A binder at this site had to cover exposed methionine, leucine and phenylalanine side chains while accommodating the arginines, glutamines and acidic groups scattered among them. The target was the fructose-specific IIA component of a Lachnospiraceae phosphotransferase system (PTS), and the binder was a helical miniprotein of 88 residues. All structures and binding outcomes here were computed, not measured.

Target sequence: MTKEVIKKEYIFTGMEVTTKEEALRAIAERAVELGLCRDVEETYEGFMERESQGPTGMQDGFAIPHTRCESVIQTGIVVMKSTKELEWESFDGKPVQIMIALIVPKENYGNEHIQILASLSRMLMKQDFRRKLTESDSAEEIFEVIHQAVAGE

Starting binder: SRKEKIFKKIDKLFREAKEDYVNTMLRTVLFVGNTKVKKWKKEGLSYEEMKKKFMKYAKKFIKKVYKKHPKAKEFAERMFDLVVELNQ

Structure prediction before any mutation:
């Protein structure tokens, strides 16, 4: 049983993904390698289906792609930072470099994912939060910032 | 701080609007509203002018949510008001 939705091992910096599709596939691949998901293609298709329903790009280079699908074994947050700017439907029209991806089992009927998305959305409105994630390539530092944000008050 | 209290109200509003599609609407209002309020304040618009203009805009892109959820308009207005407070 895992109570933690993020771990240091879920954070990938220095990636050279160049498109949204490439990034979401890389995230899906990492999620399977981490034991969070069963199947790369199903997870990737889940992300793409959610993307078709509305933008997951937030602002200032951040996106929160997310999916709830049968491939997901347990709720998790996978963070990916690219060295390249990616075209991504975003609320401010700017490209994305930092993806905070949320994956949720289809059978999860609680409101856990709503609470996590709300917390991340709220924190992304804060310049200090964005700056810490943008300026750091340390998985440990990024973990601490996001873990504090999603652990609640 | 004043902004931290506003952020807590934003978080609470997300929790009140339990369905994912309503929360997606609220994220749109939050982030698009923030961008537009910053721009409109530079252009000298009053609160009433900004709210009227935004709610006309919001109707166009979240019409499906308004039809499916009787409180969607109320939630959108409350979120927009919090965005205005954040930018005061």
């Amino acid at each position: 049983m895992t109570k933690e939705v993020i771990k240091k091992e879920y954070i990938f910096t220095g990636m050279e993904v160049t498109t949204k599709e490439e990034a979401l596939r890389a995230i899906a691949e990492r999620a399977v390698e981490l034991g969070l998901c069963r199947d790369v293609e199903e997870t990737y298709e889940g992300f793409m289906e959610r993307e078709s329903q509305g933008p997951t790009g937030m602002q200032d280079g951040f996106a929160i792609p997310h999916t709830r699908c049968e491939s997901v074994i347990q709720t998790g947050i996978v963070v990916m930072k690219s060295t390249k700017e990616l075209e991504w439907e975003s609320f401010d029209g700017k490209p994305v470099q930092i993806m905070i991806a949320l994956i949720v089992p289809k059978e999860n009927y609680g409101n856990e994912h709503i609470q996590i998305l709300a917390s991340l959305s709220r924190m992304l409105m804060k310049q200090d939060f964005r700056r810490k994630l943008t300026e750091s390539d340390s998985a440990e530092e990024i973990f601490e910032v996001i873990h504090q944000a999603v652990a609640g008050e | 701080s004043r902004k931290e209290k506003i952020f807590k109200k934003i978080d609470k509003l997300f929790r009140e609007a339990k369905e994912d599609y309503v929360n997606t609407m609220l994220r749109t209002v939050l982030f698009v509203g923030n961008t537009k309020v910053k721009k409109w304040k530079k252009e000298g618009l009053s609160y009433e002018e900004m709210k009227k203009k935004f709610m006309k805009y919001a109707k166009k892109f979240i019409k499906k949510v308004y039809k499916k959820h009787p409180k969607a308009k109320e939630f959108a207005e409350r979120m927009f008001d919090l965005v205005v407070e954040l930018n005061q």

Each mutant was made from the best design so far, the parent, and compared with it. Mutations always refer to the binder.

N23->L, in helix 2, left predicted binding unchanged. The asparagine had rested against target I114, and the leucine reached target L117 as well. A nonpolar side chain was a reasonable match for these aliphatic neighbours, but the added contact brought no evident benefit, and N23 stayed.

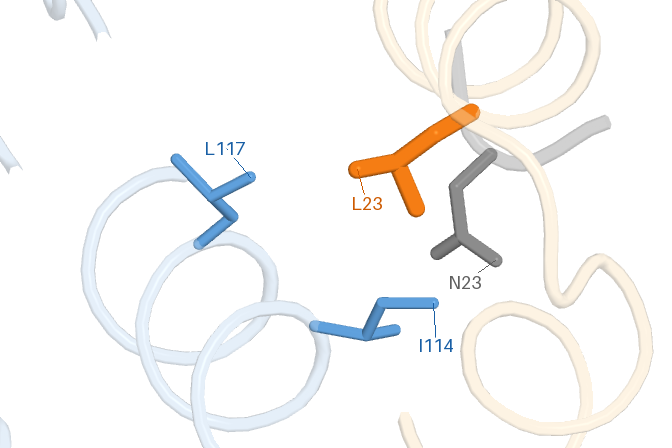
N23->L beside target I114 and L117, with the old side chain in gray, the new one in orange and target residues in blue. These views use one predicted model apiece and draw its polar contacts as dashes; the text counts only contacts that most of the models share.

D11->W, in helix 1, greatly reduced predicted binding. The aspartate had formed a salt bridge with target R122, despite lying near the like charge of target E153. The mutant could not be placed reliably on the target, so its contacts were unknown. Loss of the charge pair, the bulk of the indole, or both could have been responsible.

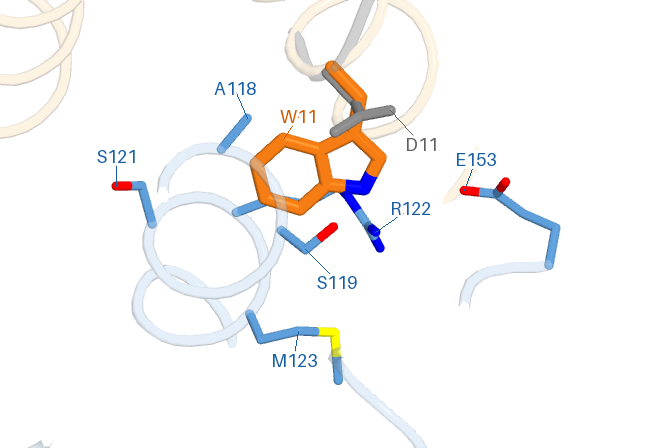
D11->W, with the mutant laid onto the parent's pose, near target A118, S121, R122 and E153.

Together, D20->N and T35->I in helix 2 had a neutral predicted effect. D20 had only grazed target R50, H66, I114 and L117, whereas the asparagine hydrogen-bonded to target H113. The isoleucine met target D92, where the threonine had lacked a consistent partner, and binder D11 added packing against target R122. These gains gave no net advantage, and neither mutation was kept.

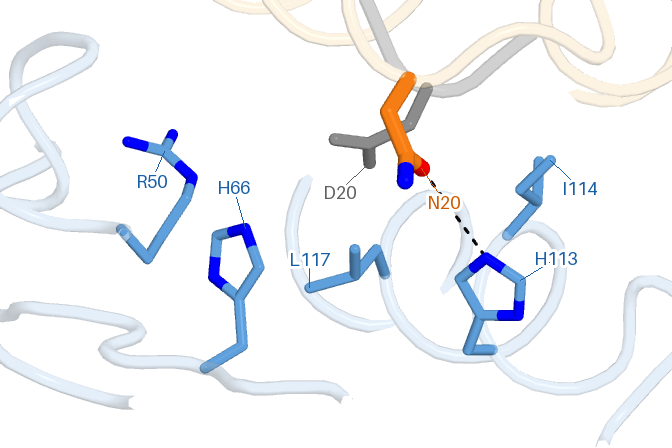
D20->N among target R50, H66, H113, I114 and L117.

The predicted effect of F7->I, in helix 1, was negative. The phenylalanine had lain against target R122, M125 and K126, whose long side chains offered a ring plenty of nonpolar surface. With isoleucine, the binding orientation became uncertain. The shorter, branched side chain probably could not cover the same patch, although it was also hydrophobic.

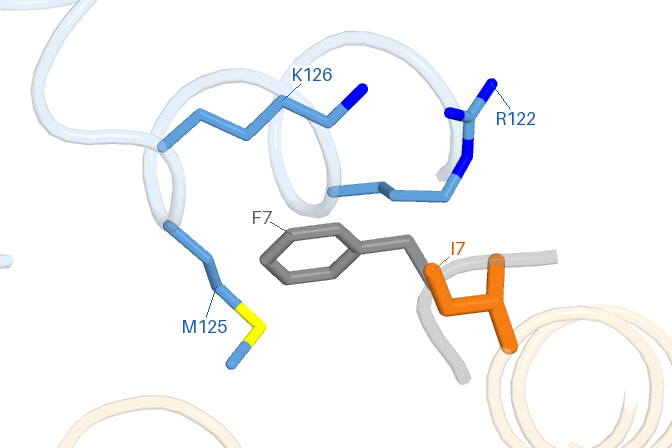
F7->I beside target R122, M125 and K126.

I62->F, in helix 3, greatly improved predicted binding. The isoleucine had made no lasting contact with the target, but the phenylalanine reached target P55 and F91, loop residues whose rings suit an aromatic partner. The pose also shifted: binder D20 formed a salt bridge with target R68, binder Y21 settled against target R50 and Q53, and binder R27 was no longer near the like charge of target R50. The benefit may have come from this rearrangement as much as from the ring itself. This mutant became the parent.

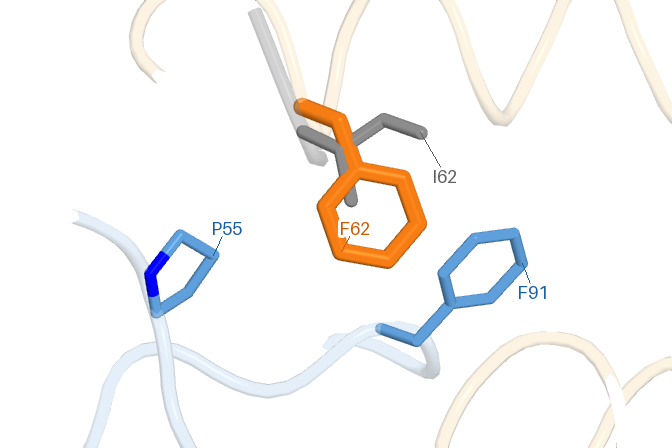
I62->F beside target P55 and F91, with the earlier binder laid onto the new pose.

With Y21->G, in helix 2, predicted binding was reduced. The tyrosine had leaned on target R50 and Q53, which glycine scarcely reached. Binder R27 gained a hydrogen bond to the backbone of target I64, but binder D20 lost its hydrogen bond to target H66, and binder T24 and F62 lost their packing with target I64 and P55, respectively. Removing the ring seemed to loosen the surrounding interface, and glycine may also have destabilized the helix.

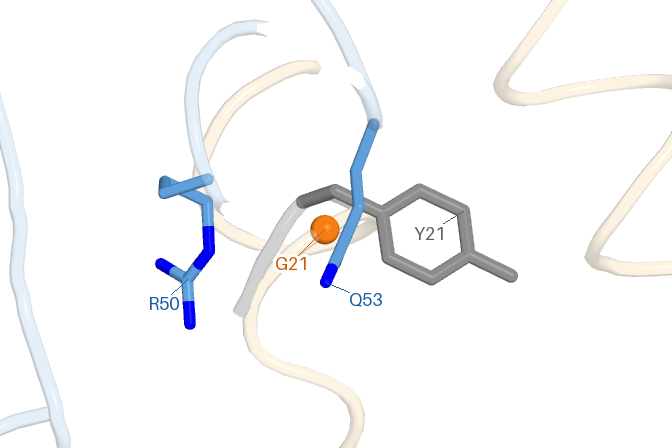
Y21->G beside target R50 and Q53.

F61->I, in helix 3, had a strongly negative predicted effect. The phenylalanine had spanned two target loops, touching P55 in one and E89, S90 and F91 in the other; isoleucine retained only F91. Binder Y21 and T24 lost packing too, and binder R27 again approached the positive charge of target R50. The reach and flat face of the ring were probably needed to hold the binder across both loops.

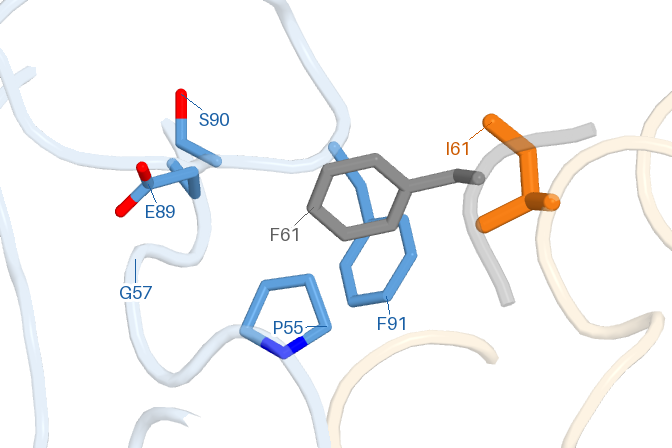
F61->I among target P55, G57, E89, S90 and F91.

D20->L reduced predicted binding. In this parent, the aspartate had a salt bridge to target R68 and a hydrogen bond to target H66. Leucine touched target H66 and H113 but could supply neither polar interaction. Binder Y21 and T24 picked up contacts with target H66, while T24 lost target T56 and I64, and binder F62 lost target P55. This basic, polar patch appeared to prefer a carboxylate. The earlier tolerance of asparagine was consistent with that, since it was tested before the salt bridge had formed.

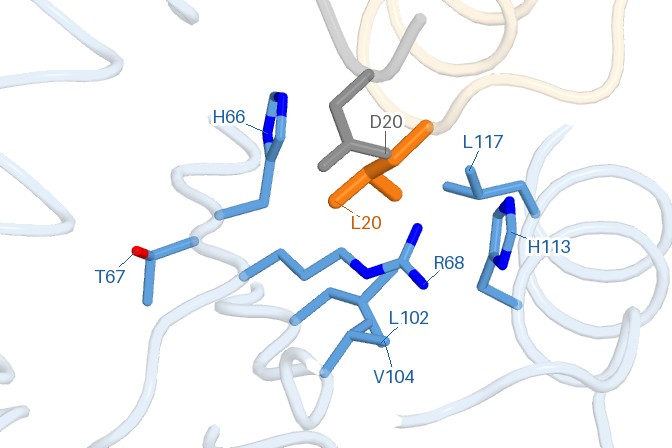
D20->L with nearby target residues including H66, R68 and H113.

Combining F31->V in helix 2 with Y57->K in helix 3 improved predicted binding. Binder F31 had contacted the target's M58, Q59, F62, L124 and R130, with a backbone hydrogen bond to Q59; valine kept just the hydrophobic M58 and L124. The lysine lay against target F91, as the tyrosine had, and added a hydrogen bond to its backbone. Elsewhere, binder F7 gained contact with target M125, while binder D20, T24 and T28 gave up some contacts. An easier fit at position 31 or the new hydrogen bond could have explained the gain, but neither mutation was tested alone. Both were carried forward.

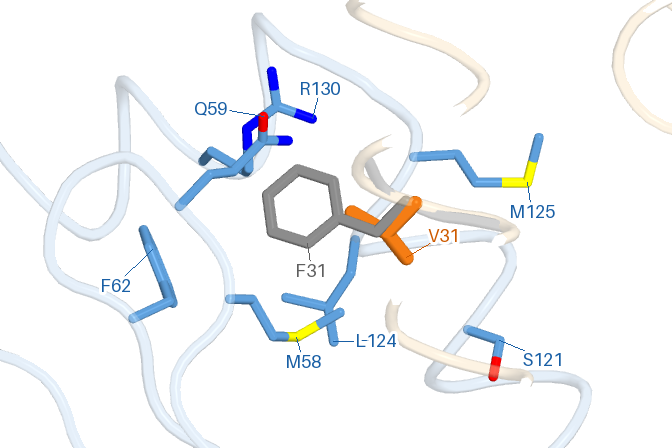
F31->V with nearby target residues including M58, Q59, F62, L124 and R130.

Combining N34->L in helix 2 with F61->Y in helix 3 sharply reduced predicted binding. Leucine touched target M125 just as asparagine had. Tyrosine preserved the contacts of the phenylalanine and added hydrogen bonds to the backbone of target G57, E89 and F91, so the contacts did not explain the loss. Burying a hydroxyl between the loops may have cost more than those bonds repaid, but the leucine could not be excluded as a cause.

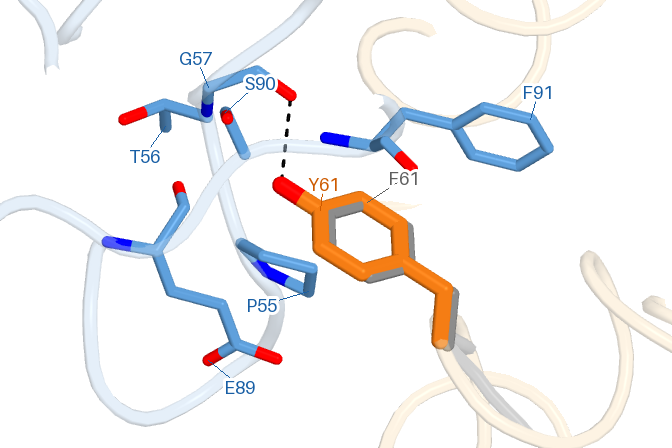
F61->Y among target P55, T56, G57, E89, S90 and F91.

For V32->E, in helix 2, the predicted effect was negative. Valine had nestled against target M58, Q59 and F91. Glutamate gained a hydrogen bond to the backbone of target Q59, but left the methionine and brought its charge close to target D92. The salt bridge from binder D20 to target R68 also disappeared. Repulsion and poorer nonpolar packing probably outweighed the new polar contacts.

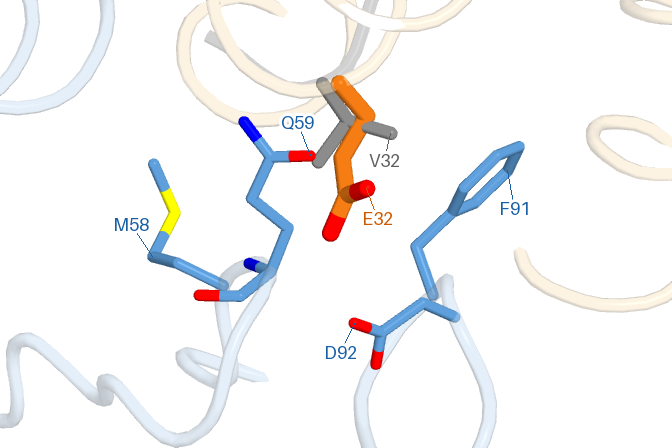
V32->E beside target M58, Q59, F91 and D92.

For R27->A, also in helix 2, the predicted effect was positive. Arginine had stretched across target M58, I64 and L117 and hydrogen-bonded to target S121, whereas alanine touched only L117. Other binder residues gained, however: T24 met target I64, F14 met target L117, and the backbone of F7 hydrogen-bonded to target R122, although binder R15 lost target I114. Taking a bulky, charged group out of a largely hydrophobic patch plausibly lowered the cost of shedding water and let the helices settle. The alanine was carried into the new parent.

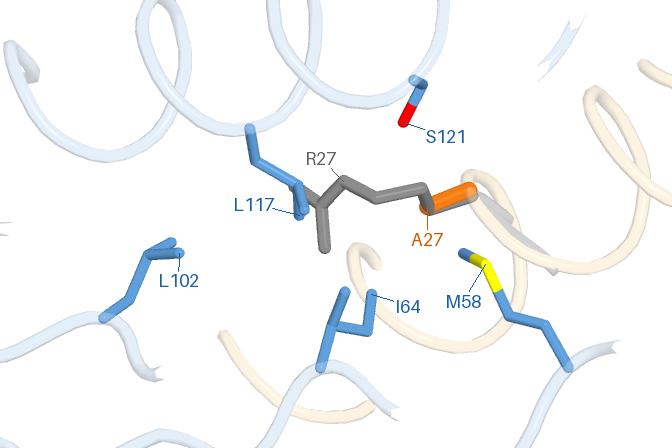
R27->A among target M58, I64, L102, L117 and S121.

W40->Y made no appreciable difference to predicted binding. Neither aromatic side chain engaged the target consistently from this position farther along helix 2, which probably explained the indifference. The parent kept its tryptophan.

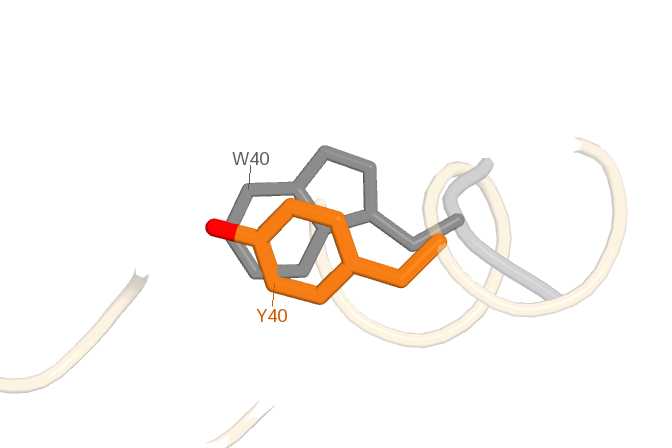
W40->Y, with no target residue near enough to be drawn.

Predicted binding was unchanged by N34->Q. Both amides rested on target M125, and the longer one found no further partner. The hydrogen bond from the backbone of binder F7 to target R122 was lost without apparent cost, suggesting that it contributed little. N34 was retained.

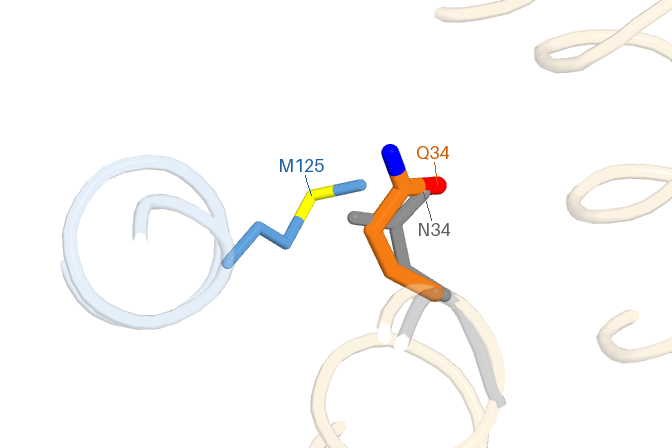
N34->Q beside target M125.

K68->R, in helix 3, had a neutral predicted effect. Either long, basic side chain could lie against target Q53. Binder Y21 gained contact with target R50, while binder K64 lost its packing against target Q53 and its hydrogen bond to the backbone of target S52. These changes may have offset one another, and the lysine stayed.

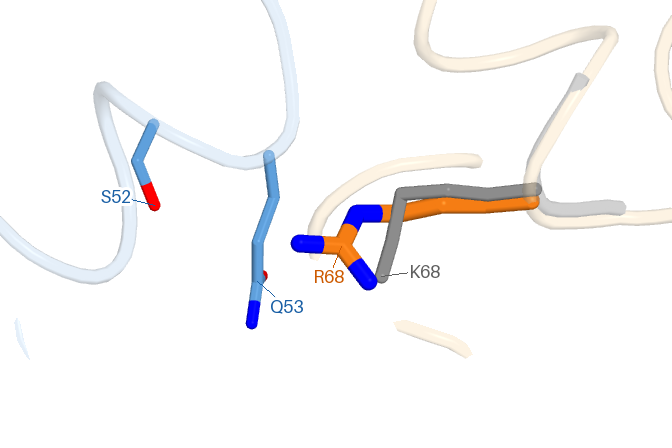
K68->R beside target S52 and Q53.

V31->H reduced predicted binding. In this parent, valine sat against target M58, S121 and L124. Histidine kept the methionine and leucine, extended to target Q59 and R130, and hydrogen-bonded to Q59 and the backbone of L124. Farther off, binder K64 lost its hold on target S52 and Q53. A polar ring was probably a poorer match for this hydrophobic spot than a compact aliphatic group, despite its wider reach.

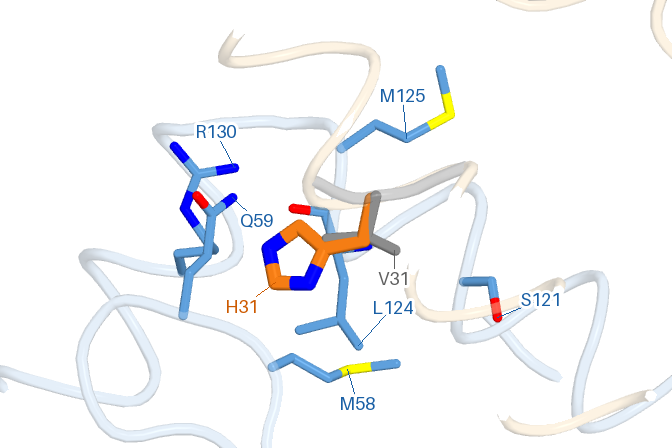
V31->H among target M58, Q59, S121, L124, M125 and R130.

The best design overall was the R27->A mutant, which also carried I62->F, F31->V and Y57->K. Its predicted binding was greatly improved over the start, and its interface was modelled with confidence.

Final binder: SRKEKIFKKIDKLFREAKEDYVNTMLATVLVVGNTKVKKWKKEGLSYEEMKKKFMKKAKKFFKKVYKKHPKAKEFAERMFDLVVELNQ

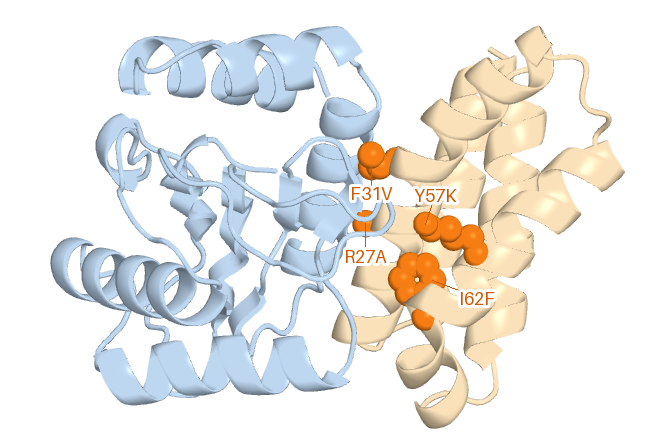
The whole final complex, with the target in pale blue, the binder in pale orange and the side chains that differ from the start as orange spheres.

Taken together, the predictions favored phenylalanines at binder positions 61 and 62, against the target loops bearing P55 and F91. On helix 1, they favored an aromatic ring at 7 over target R122 and M125, and an acid at 11 to pair with R122. Helix 2 did best with an acid at 20 facing target R68, a tyrosine at 21 against target Q53, and small nonpolar residues at 27, 31 and 32 over the patch around target M58, L117 and L124. The gain from valine at 31 was seen only together with lysine at 57, which hydrogen-bonded to the backbone of target F91.

The predictions argued against removing the rings at 7, 21 or 61, replacing the acids at 11 or 20 with hydrophobic residues, and placing arginine at 27, histidine at 31 or an acid at 32 near target D92. Tyrosine at 61 was also disfavored, at least alongside leucine at 34. In general, the models preferred side chains whose size and polarity matched the local surface, and extra hydrogen bonds alone were no guide to better predicted binding.